# Nanobody design against a DUF4258 domain-containing protein

Target, a DUF4258 domain-containing protein: MIYFQVKTPLGFFVSTTRAYWNRIITLKHPSMRGSEDNVQKTLSYPDEIRRSRQDKNVLLFYKRYGSIFICVVIRWHNNRGFIITTYKTTKIKEGESIWQK

Starting nanobody, numbered sequentially along the chain: QVQLVESGGGVVQPGRSLRLSCAASGSDFSIIVSGWYRQAPGKQRELVASIRSHGGITNYADSVKGRFTISRDNSKNTMYLQMNSLKPEDTAVYYCYARALYRSSSGDVVVDDYWGQGTQVTVSS

The two are predicted to dock like this:
Amino acid sequence: MIYFQVKTPLGFFVSTTRAYWNRIITLKHPSMRGSEDNVQKTLSYPDEIRRSRQDKNVLLFYKRYGSIFICVVIRWHNNRGFIITTYKTTKIKEGESIWQK
Amino acid sequence: QVQLVESGGGVVQPGRSLRLSCAASGSDFSIIVSGWYRQAPGKQRELVASIRSHGGITNYADSVKGRFTISRDNSKNTMYLQMNSLKPEDTAVYYCYARALYRSSSGDVVVDDYWGQGTQVTVSS
Repeated sequence: MIYFQVKTPLGFFVSTTRAYWNRIITLKHPSMRGSEDNVQKTLSYPDEIRRSRQDKNVLLFYKRYGSIFICVVIRWHNNRGFIITTYKTTKIKEGESIWQK
Repeated sequence: QVQLVESGGGVVQPGRSLRLSCAASGSDFSIIVSGWYRQAPGKQRELVASIRSHGGITNYADSVKGRFTISRDNSKNTMYLQMNSLKPEDTAVYYCYARALYRSSSGDVVVDDYWGQGTQVTVSS
């Protein structure tokens, strides 16, 4: 069931399933196909973590890769995180910073 | 909220050892970094040792390097300070400290700092 799981600097594990990862890369963000290693590195060694202003259960992990960032969006509940979505972006626009490298 | 409870303090002779424990409790929280501070009478509170949850990275005050060891229990929310080769200069109140992620009563995810009430360590002949 679990496709991958990593521990974050905030002290909890984040996971996804193969079914949910396939939903992300086929329906939401096809450009993330093949980016599993970078998503895991972004969760384990982010440059910054932000709390979403729109949804109080949501955290955003950002890491720079050259001219872009990868953002991994997770829901935190019961001291566990689950990937909601992930995408590439040129700017960090959303959320309140709660952790920096 | 997160509550920190220290134990293990006491009176010992120079050269002896003590082990302090700090148990963290609460609902729906995660420890980011934790550690120990100490305060001797008439002095400012100082960092003794810290340990990050991710990677197990430790940091020690110069005055305790080689004598004190900080660690965490893998199963949980408890950290320890092993204090070897104690000196009279180590006499102080030792405070457990943690920075933690938690869910506030309003439902917000918050990062905040927490302190224990302190445990006395006295090193005297």

All structures and outcomes described here were predicted by computation, and none was measured.

## Round 1

The starting binder, the first reference, received S to I at position 30 in CDR1 and V to Y at position 109 in CDR3. It had no reliable pose, so neither old residue had known contacts. The modelled interface deteriorated. The larger side chains left the placement just as uncertain, and both changes were dropped.

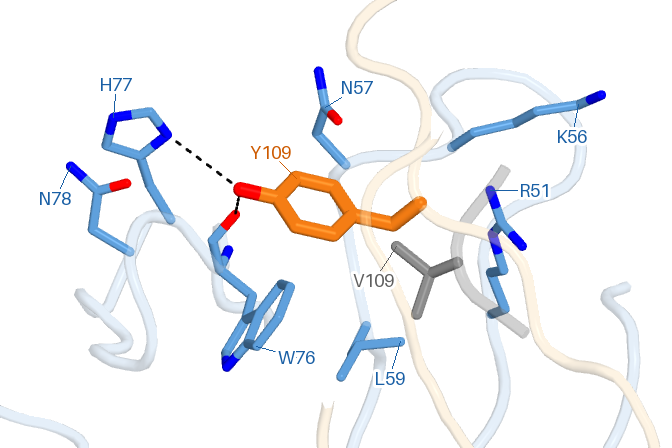
V to Y at position 109 is shown with target R51, L59 and W76, with the old side chain gray, the new one orange and target residues blue. In every panel, a dashed line is a polar contact in that particular model; the text goes by what most predictions agree on, which may be fewer bonds.

## Round 2

The changes were S to H at position 53 in CDR2 and Y to F at position 102 in CDR3, neither at a site with established contacts. Again the modelled interface deteriorated. No dependable pose emerged to explain why, and the reference stayed.

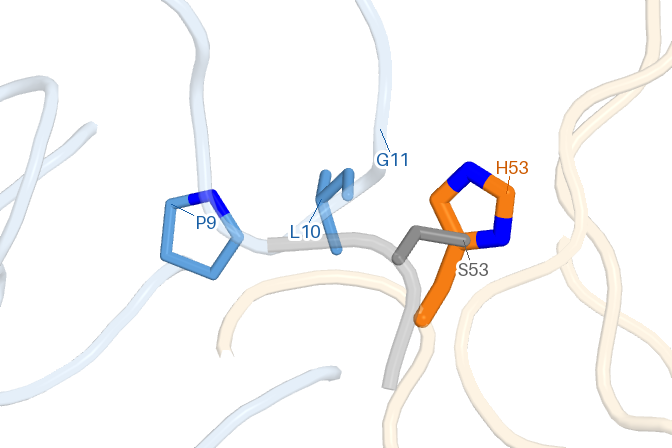
S to H at position 53 is shown with target P9, L10 and G11.

## Round 3

A single CDR1 change, F to P at position 29, replaced a residue with no known partner. This made the modelled interface deteriorate. Proline restricts the backbone, which may not have suited the loop, but the pose remained too uncertain to tell.

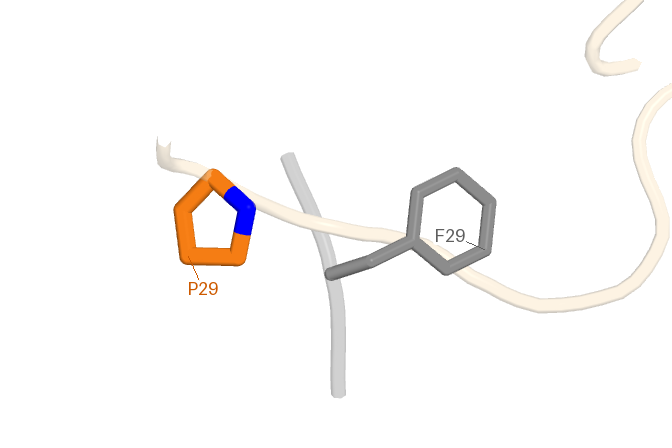
F to P at position 29 is shown with the old binder laid onto the new pose and no target residue close enough to draw.

## Round 4

CDR3 received Y to Q at position 102 and V to I at position 109, where contacts were still undefined. The modelled interface improved greatly, and this design became the reference.

The binder now had a credible pose. Its I109 packed against target K56, N57, L59 and W76 and formed a backbone hydrogen bond to R51, while its Q102 only grazed W76. Isoleucine's extra carbon plausibly filled the space beside L59 and W76 better, although the paired changes could not be credited separately.

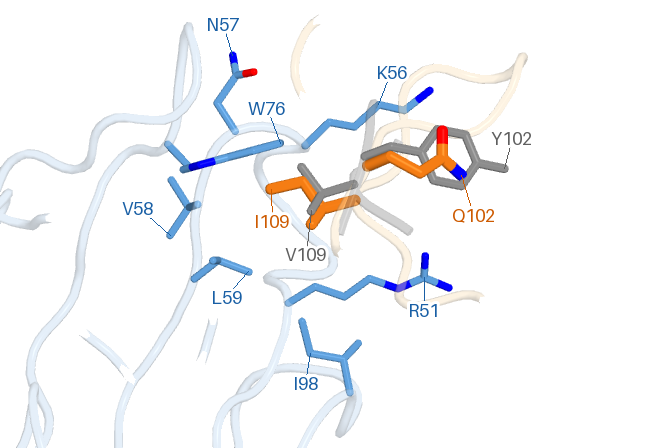
V to I at position 109 and Y to Q at position 102 are shown with target R51, K56, N57, L59 and W76.

## Round 5

This round combined S to A at position 30, L to Y at position 101 and V to M at position 110. Binder S30 had hydrogen-bonded to target N79 and the backbone of L10, G11 and F12, also packing on F12. In CDR3, L101 had nestled against target L10, F12 and W76, and V110 had brushed R51.

The modelled interface deteriorated sharply, and the pose became unreliable. Losing the serine hydroxyl or crowding a hydrophobic patch with tyrosine could each have contributed.

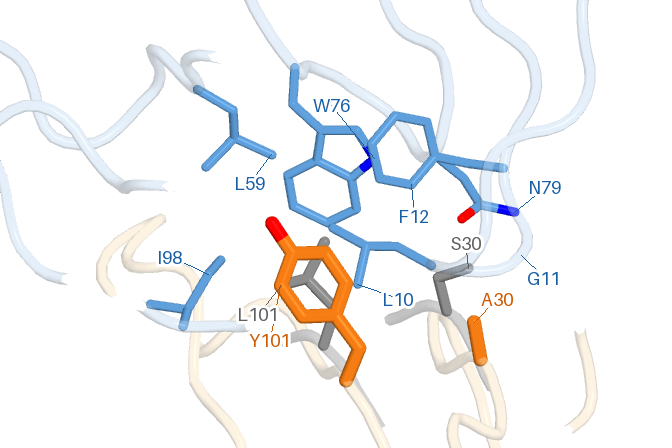
L to Y at position 101 and S to A at position 30 are shown with target L10, F12, W76 and N79.

## Round 6

CDR1 received S to F at position 30 and I to R at position 31. The serine had bonded to the target's L10–F12 backbone and N79, while the isoleucine had lightly touched L10 and G11. The modelled interface deteriorated severely, leaving no trustworthy pose. Phenylalanine was probably too bulky and nonpolar for the serine's site, though the arginine may have shared the blame.

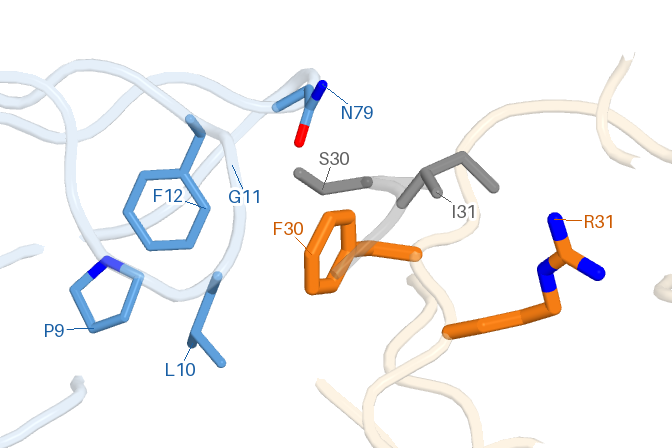
S to F at position 30 and I to R at position 31 are shown with target P9, L10, G11, F12 and N79.

## Round 7

The change was D to G at position 28 in CDR1. The aspartate had rested on target W76 and hydrogen-bonded to the backbone of N78 and N79. The modelled interface was essentially unchanged, and the reference was retained.

Glycine made only glancing contact with W76, and binder I109 lost its packing on target K56. The aspartate's bonds therefore seemed dispensable, perhaps because water could replace them.

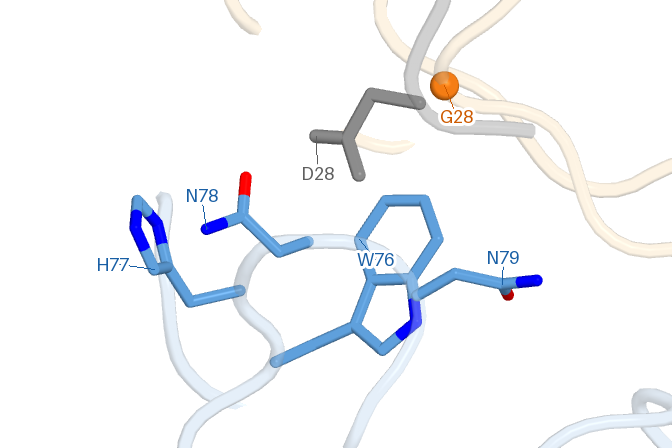
D to G at position 28 is shown with target W76, N78 and N79.

## Round 8

In CDR3, G to I at position 107 replaced a residue that had just reached target K56. A large deterioration of the modelled interface followed. The isoleucine did pack on K56, so the contacts did not explain the result. The loop may have needed a backbone shape that glycine adopts more easily than a branched residue.

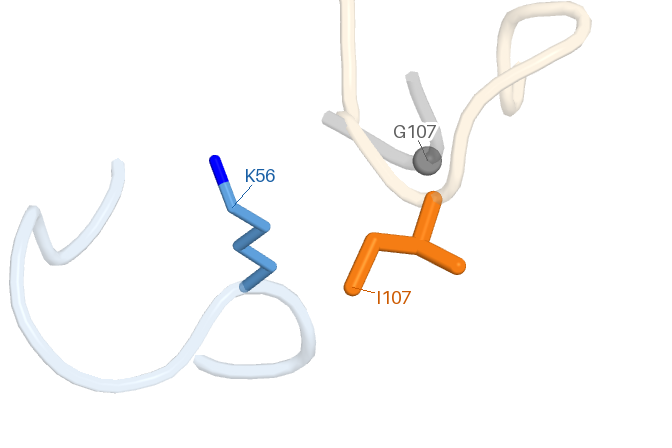
G to I at position 107 is shown with target K56.

## Round 9

The binder received S to G at position 34 in CDR1 and R to L at position 103 in CDR3. S34 had no stable partner, whereas R103 had packed on target W76 and hydrogen-bonded to N57 and the backbone of K56 and W76.

The modelled interface deteriorated heavily, with no convincing pose. Leucine could not supply arginine's hydrogen bonds, a likely cause, although glycine might also have loosened the binder's fold.

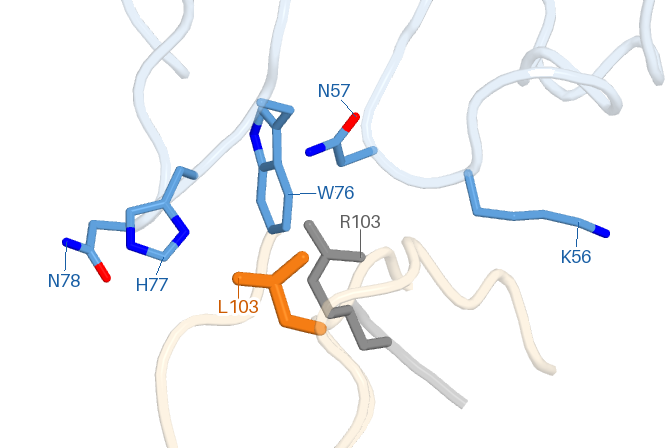
R to L at position 103 is shown with target K56, N57 and W76.

## Round 10

The only change was I to A at position 109. The isoleucine had lain against target K56, N57, L59 and W76, with its backbone bonded to R51. The modelled interface deteriorated drastically, and the binder lost its defined placement. Alanine retains the same backbone groups, so the missing side-chain packing was the probable cause.

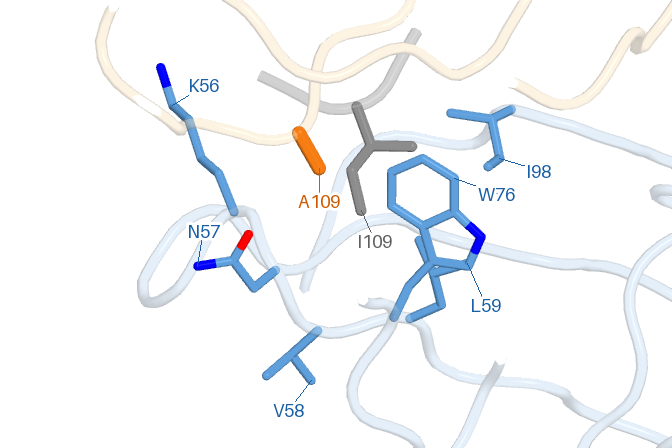
I to A at position 109 is shown with target K56, N57, L59 and W76.

## Round 11

This round paired D to L at position 28 with S to D at position 30. Binder D28 had contacted target W76, N78 and N79, and S30 had bonded to N79 and the L10–F12 backbone. The modelled interface deteriorated steeply, and no secure pose remained.

Since glycine had been tolerated at 28, suspicion fell more on position 30, where a carboxylate could not donate hydrogen bonds as serine did. Leucine's bulk at 28 could not be excluded.

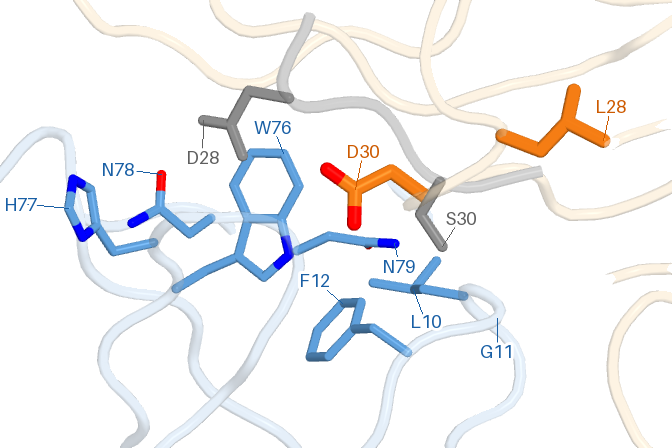
S to D at position 30 and D to L at position 28 are shown with target L10, F12, W76 and N79, the variant laid onto the earlier pose.

## Round 12

The changes were I to T at position 32, H to W at position 54 and V to P at position 110. Binder I32 had packed on target L10, and V110 had skimmed R51. H54, in CDR2, had bonded to the target's K7 backbone and sat against K7, T8, P9, S44 and Y45.

The modelled interface deteriorated greatly, and the pose became uncertain. Tryptophan may have overfilled the histidine's site, but poorer packing by threonine or a proline kink in CDR3 was also possible.

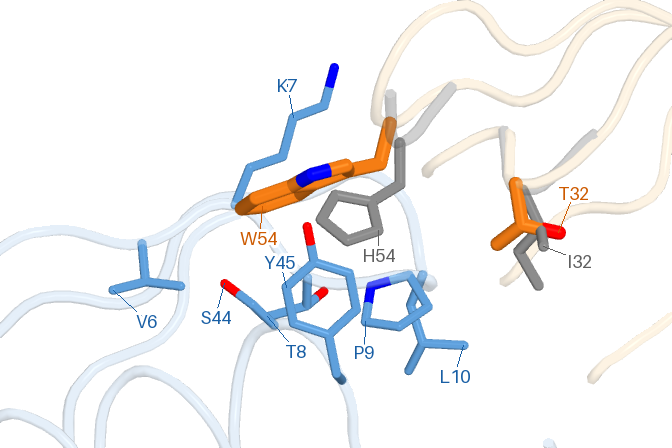
H to W at position 54 and I to T at position 32 are shown with target K7, P9, L10 and Y45, the variant laid onto the earlier pose.

## Round 13

CDR2 received S to Y at position 53 and H to N at position 54. Both old residues had hydrogen-bonded to target K7, and the histidine had also packed around P9 and Y45. The modelled interface deteriorated by a wide margin.

Binder Y53 packed on target L10 and G11, while N54 scarcely reached P9. Binder R52 gained contacts with target W99 and Q100, and D108 with K56, but S30 lost its bonds to G11, F12 and N79. The binder appeared to have shifted into a poorer fit.

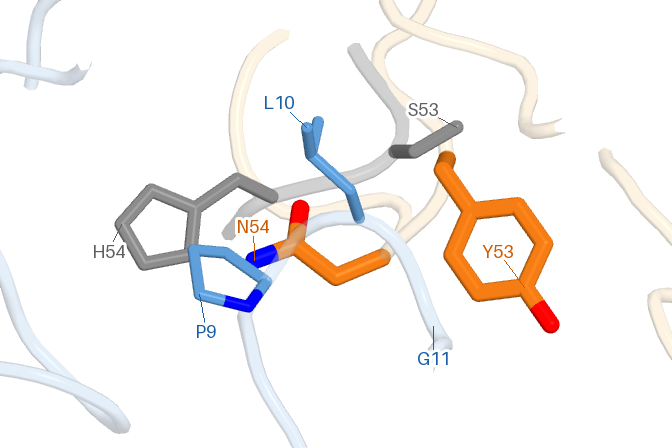
H to N at position 54 and S to Y at position 53 are shown with target P9, L10 and G11, the old binder laid onto the new pose.

## Round 14

CDR3 received R to K at position 103 and I to V at position 109. Both old residues had contacted target K56, N57 and W76, and the isoleucine also L59 and R51. The modelled interface deteriorated sharply, leaving the placement unresolved. Lysine kept the charge without arginine's flat hydrogen-bonding group, and valine offered less packing surface. Either difference could have mattered.

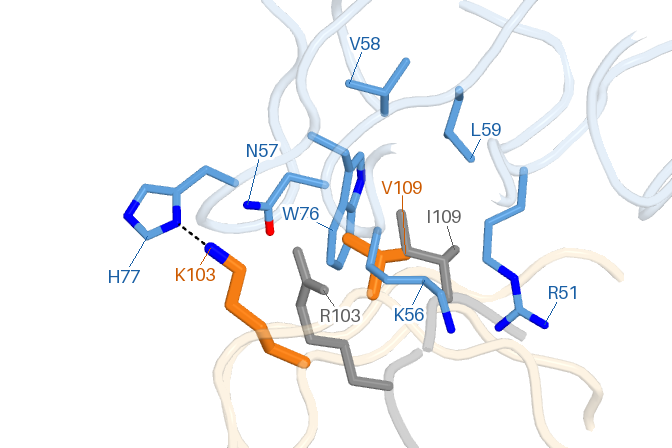
I to V at position 109 and R to K at position 103 are shown with target K56, N57, L59 and W76.

## Round 15

This round combined S to I at position 30, S to F at position 53 and V to I at position 111 in CDR3. Binder S30 had bonded to target L10–F12 and N79, the S53 backbone had bonded to K7, and V111 had packed on I98. The modelled interface deteriorated severely.

Binder I30 packed on target G11, F12 and N79, F53 merely grazed K7, and I111 reached W99 as well as I98. Binder H54 gained a bond to the target's T8 backbone, while D28 lost its contacts. The lost serine hydrogen bonds may have outweighed the added packing.

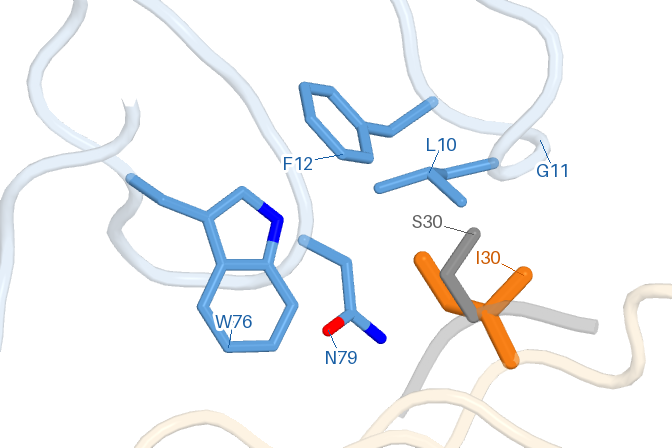
S to I at position 30 is shown with target L10, G11, F12, W76 and N79.

## Round 16

Here V to I at position 111 was made alone, replacing a valine that had packed on target I98. The modelled interface improved, and this design became the reference.

The isoleucine touched both I98 and W99, and binder D108 gained a salt bridge with target K56. The longer side chain probably covered the hydrophobic pair more fully, which suggested that the serine replacements had caused the loss in round 15.

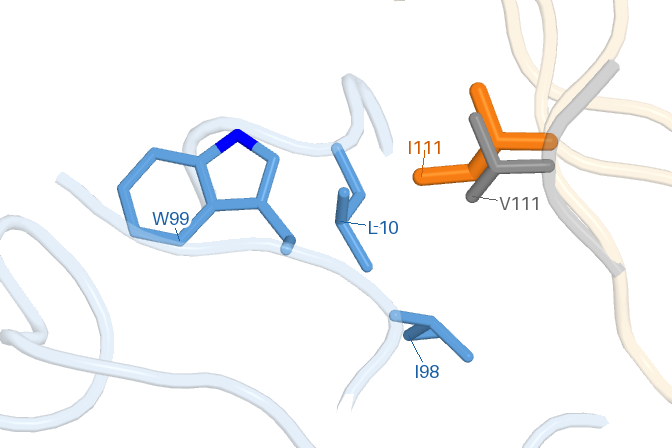
V to I at position 111 is shown with target L10, I98 and W99.

## Round 17

The new reference received S to I at position 30, where serine had packed on target F12 and bonded to the L10–F12 backbone. The modelled interface deteriorated greatly.

Isoleucine packed on target G11, F12, W76 and N79 without those bonds, and binder D28 lost its contacts. Because D28 had seemed dispensable, the likelier cause was the exchange of a small hydroxyl for nonpolar bulk against the target backbone.

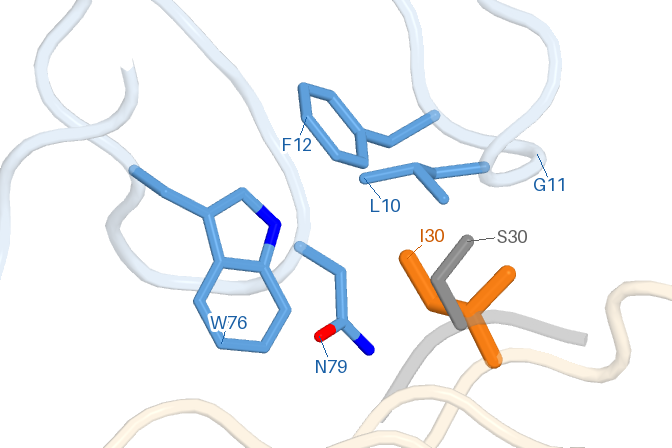
S to I at position 30 is shown with target L10, G11, F12, W76 and N79.

## Round 18

The changes were G to D at position 55 in CDR2, and S to D at position 104 and D to R at position 108 in CDR3. Binder G55 and S104 had no persistent contacts, while D108 had formed the salt bridge with target K56. The modelled interface improved, making this design the reference.

Neither new aspartate found a steady partner, and binder R108 gave up the salt bridge and sat near the like charge of target R51. The contacts did not explain the gain, and no single change could be credited.

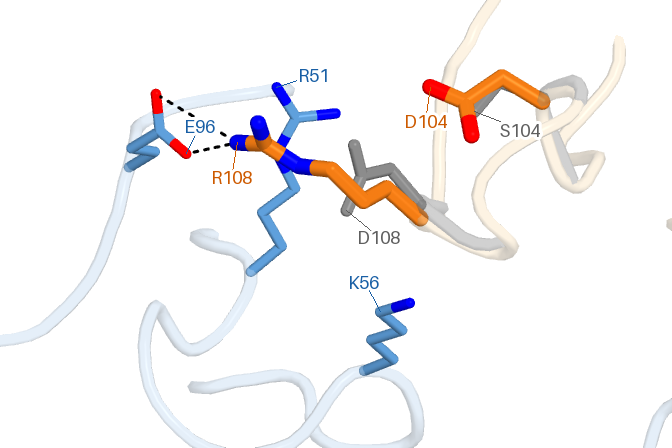
D to R at position 108 and S to D at position 104 are shown with target R51, K56 and E96.

## What the predictions favor

The best design came from round 18: QVQLVESGGGVVQPGRSLRLSCAASGSDFSIIVSGWYRQAPGKQRELVASIRSHDGITNYADSVKGRFTISRDNSKNTMYLQMNSLKPEDTAVYYCYARALQRDSSGRIVIDDYWGQGTQVTVSS

It carried the changes from rounds 4, 16 and 18, and its modelled interface was confidently placed and greatly improved over the start.

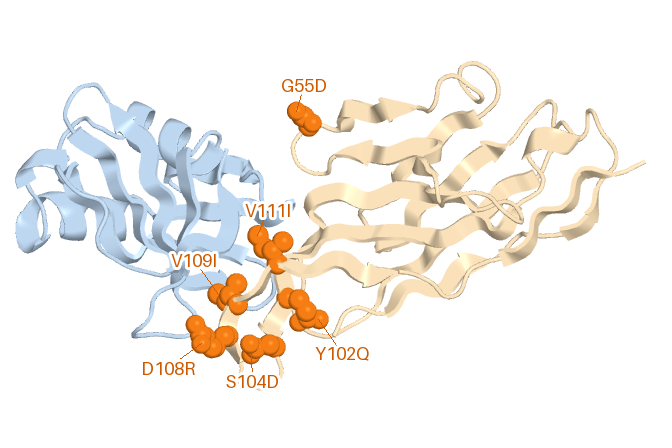
The final complex is shown with the target pale blue, the binder pale orange and side chains that differ from the start as orange spheres.

The predictions favored aliphatic CDR3 side chains on the target's hydrophobic surface: isoleucine at 109 against L59 and W76, and isoleucine at 111 against I98 and W99. Binder L101 lay on target L10, F12 and W76, and I32 on L10, though neither was changed alone.

Beside the target's exposed backbone, the models preferred well-fitted hydrogen bonding, most clearly from a small serine at 30 facing L10–F12. They also supported keeping S53 and H54 by target K7–P9 and R103 by K56, N57 and W76, on evidence from combined changes. The side chain of binder D28 and the salt bridge from 108 appeared optional.

The predictions argued against shrinking position 109, replacing the serine at 30, putting aromatic bulk at 53 or exchanging the glycine at 107 for a branched residue. Added packing tended to help where it extended an existing hydrophobic contact and to hurt where it displaced hydrogen bonds to the target backbone.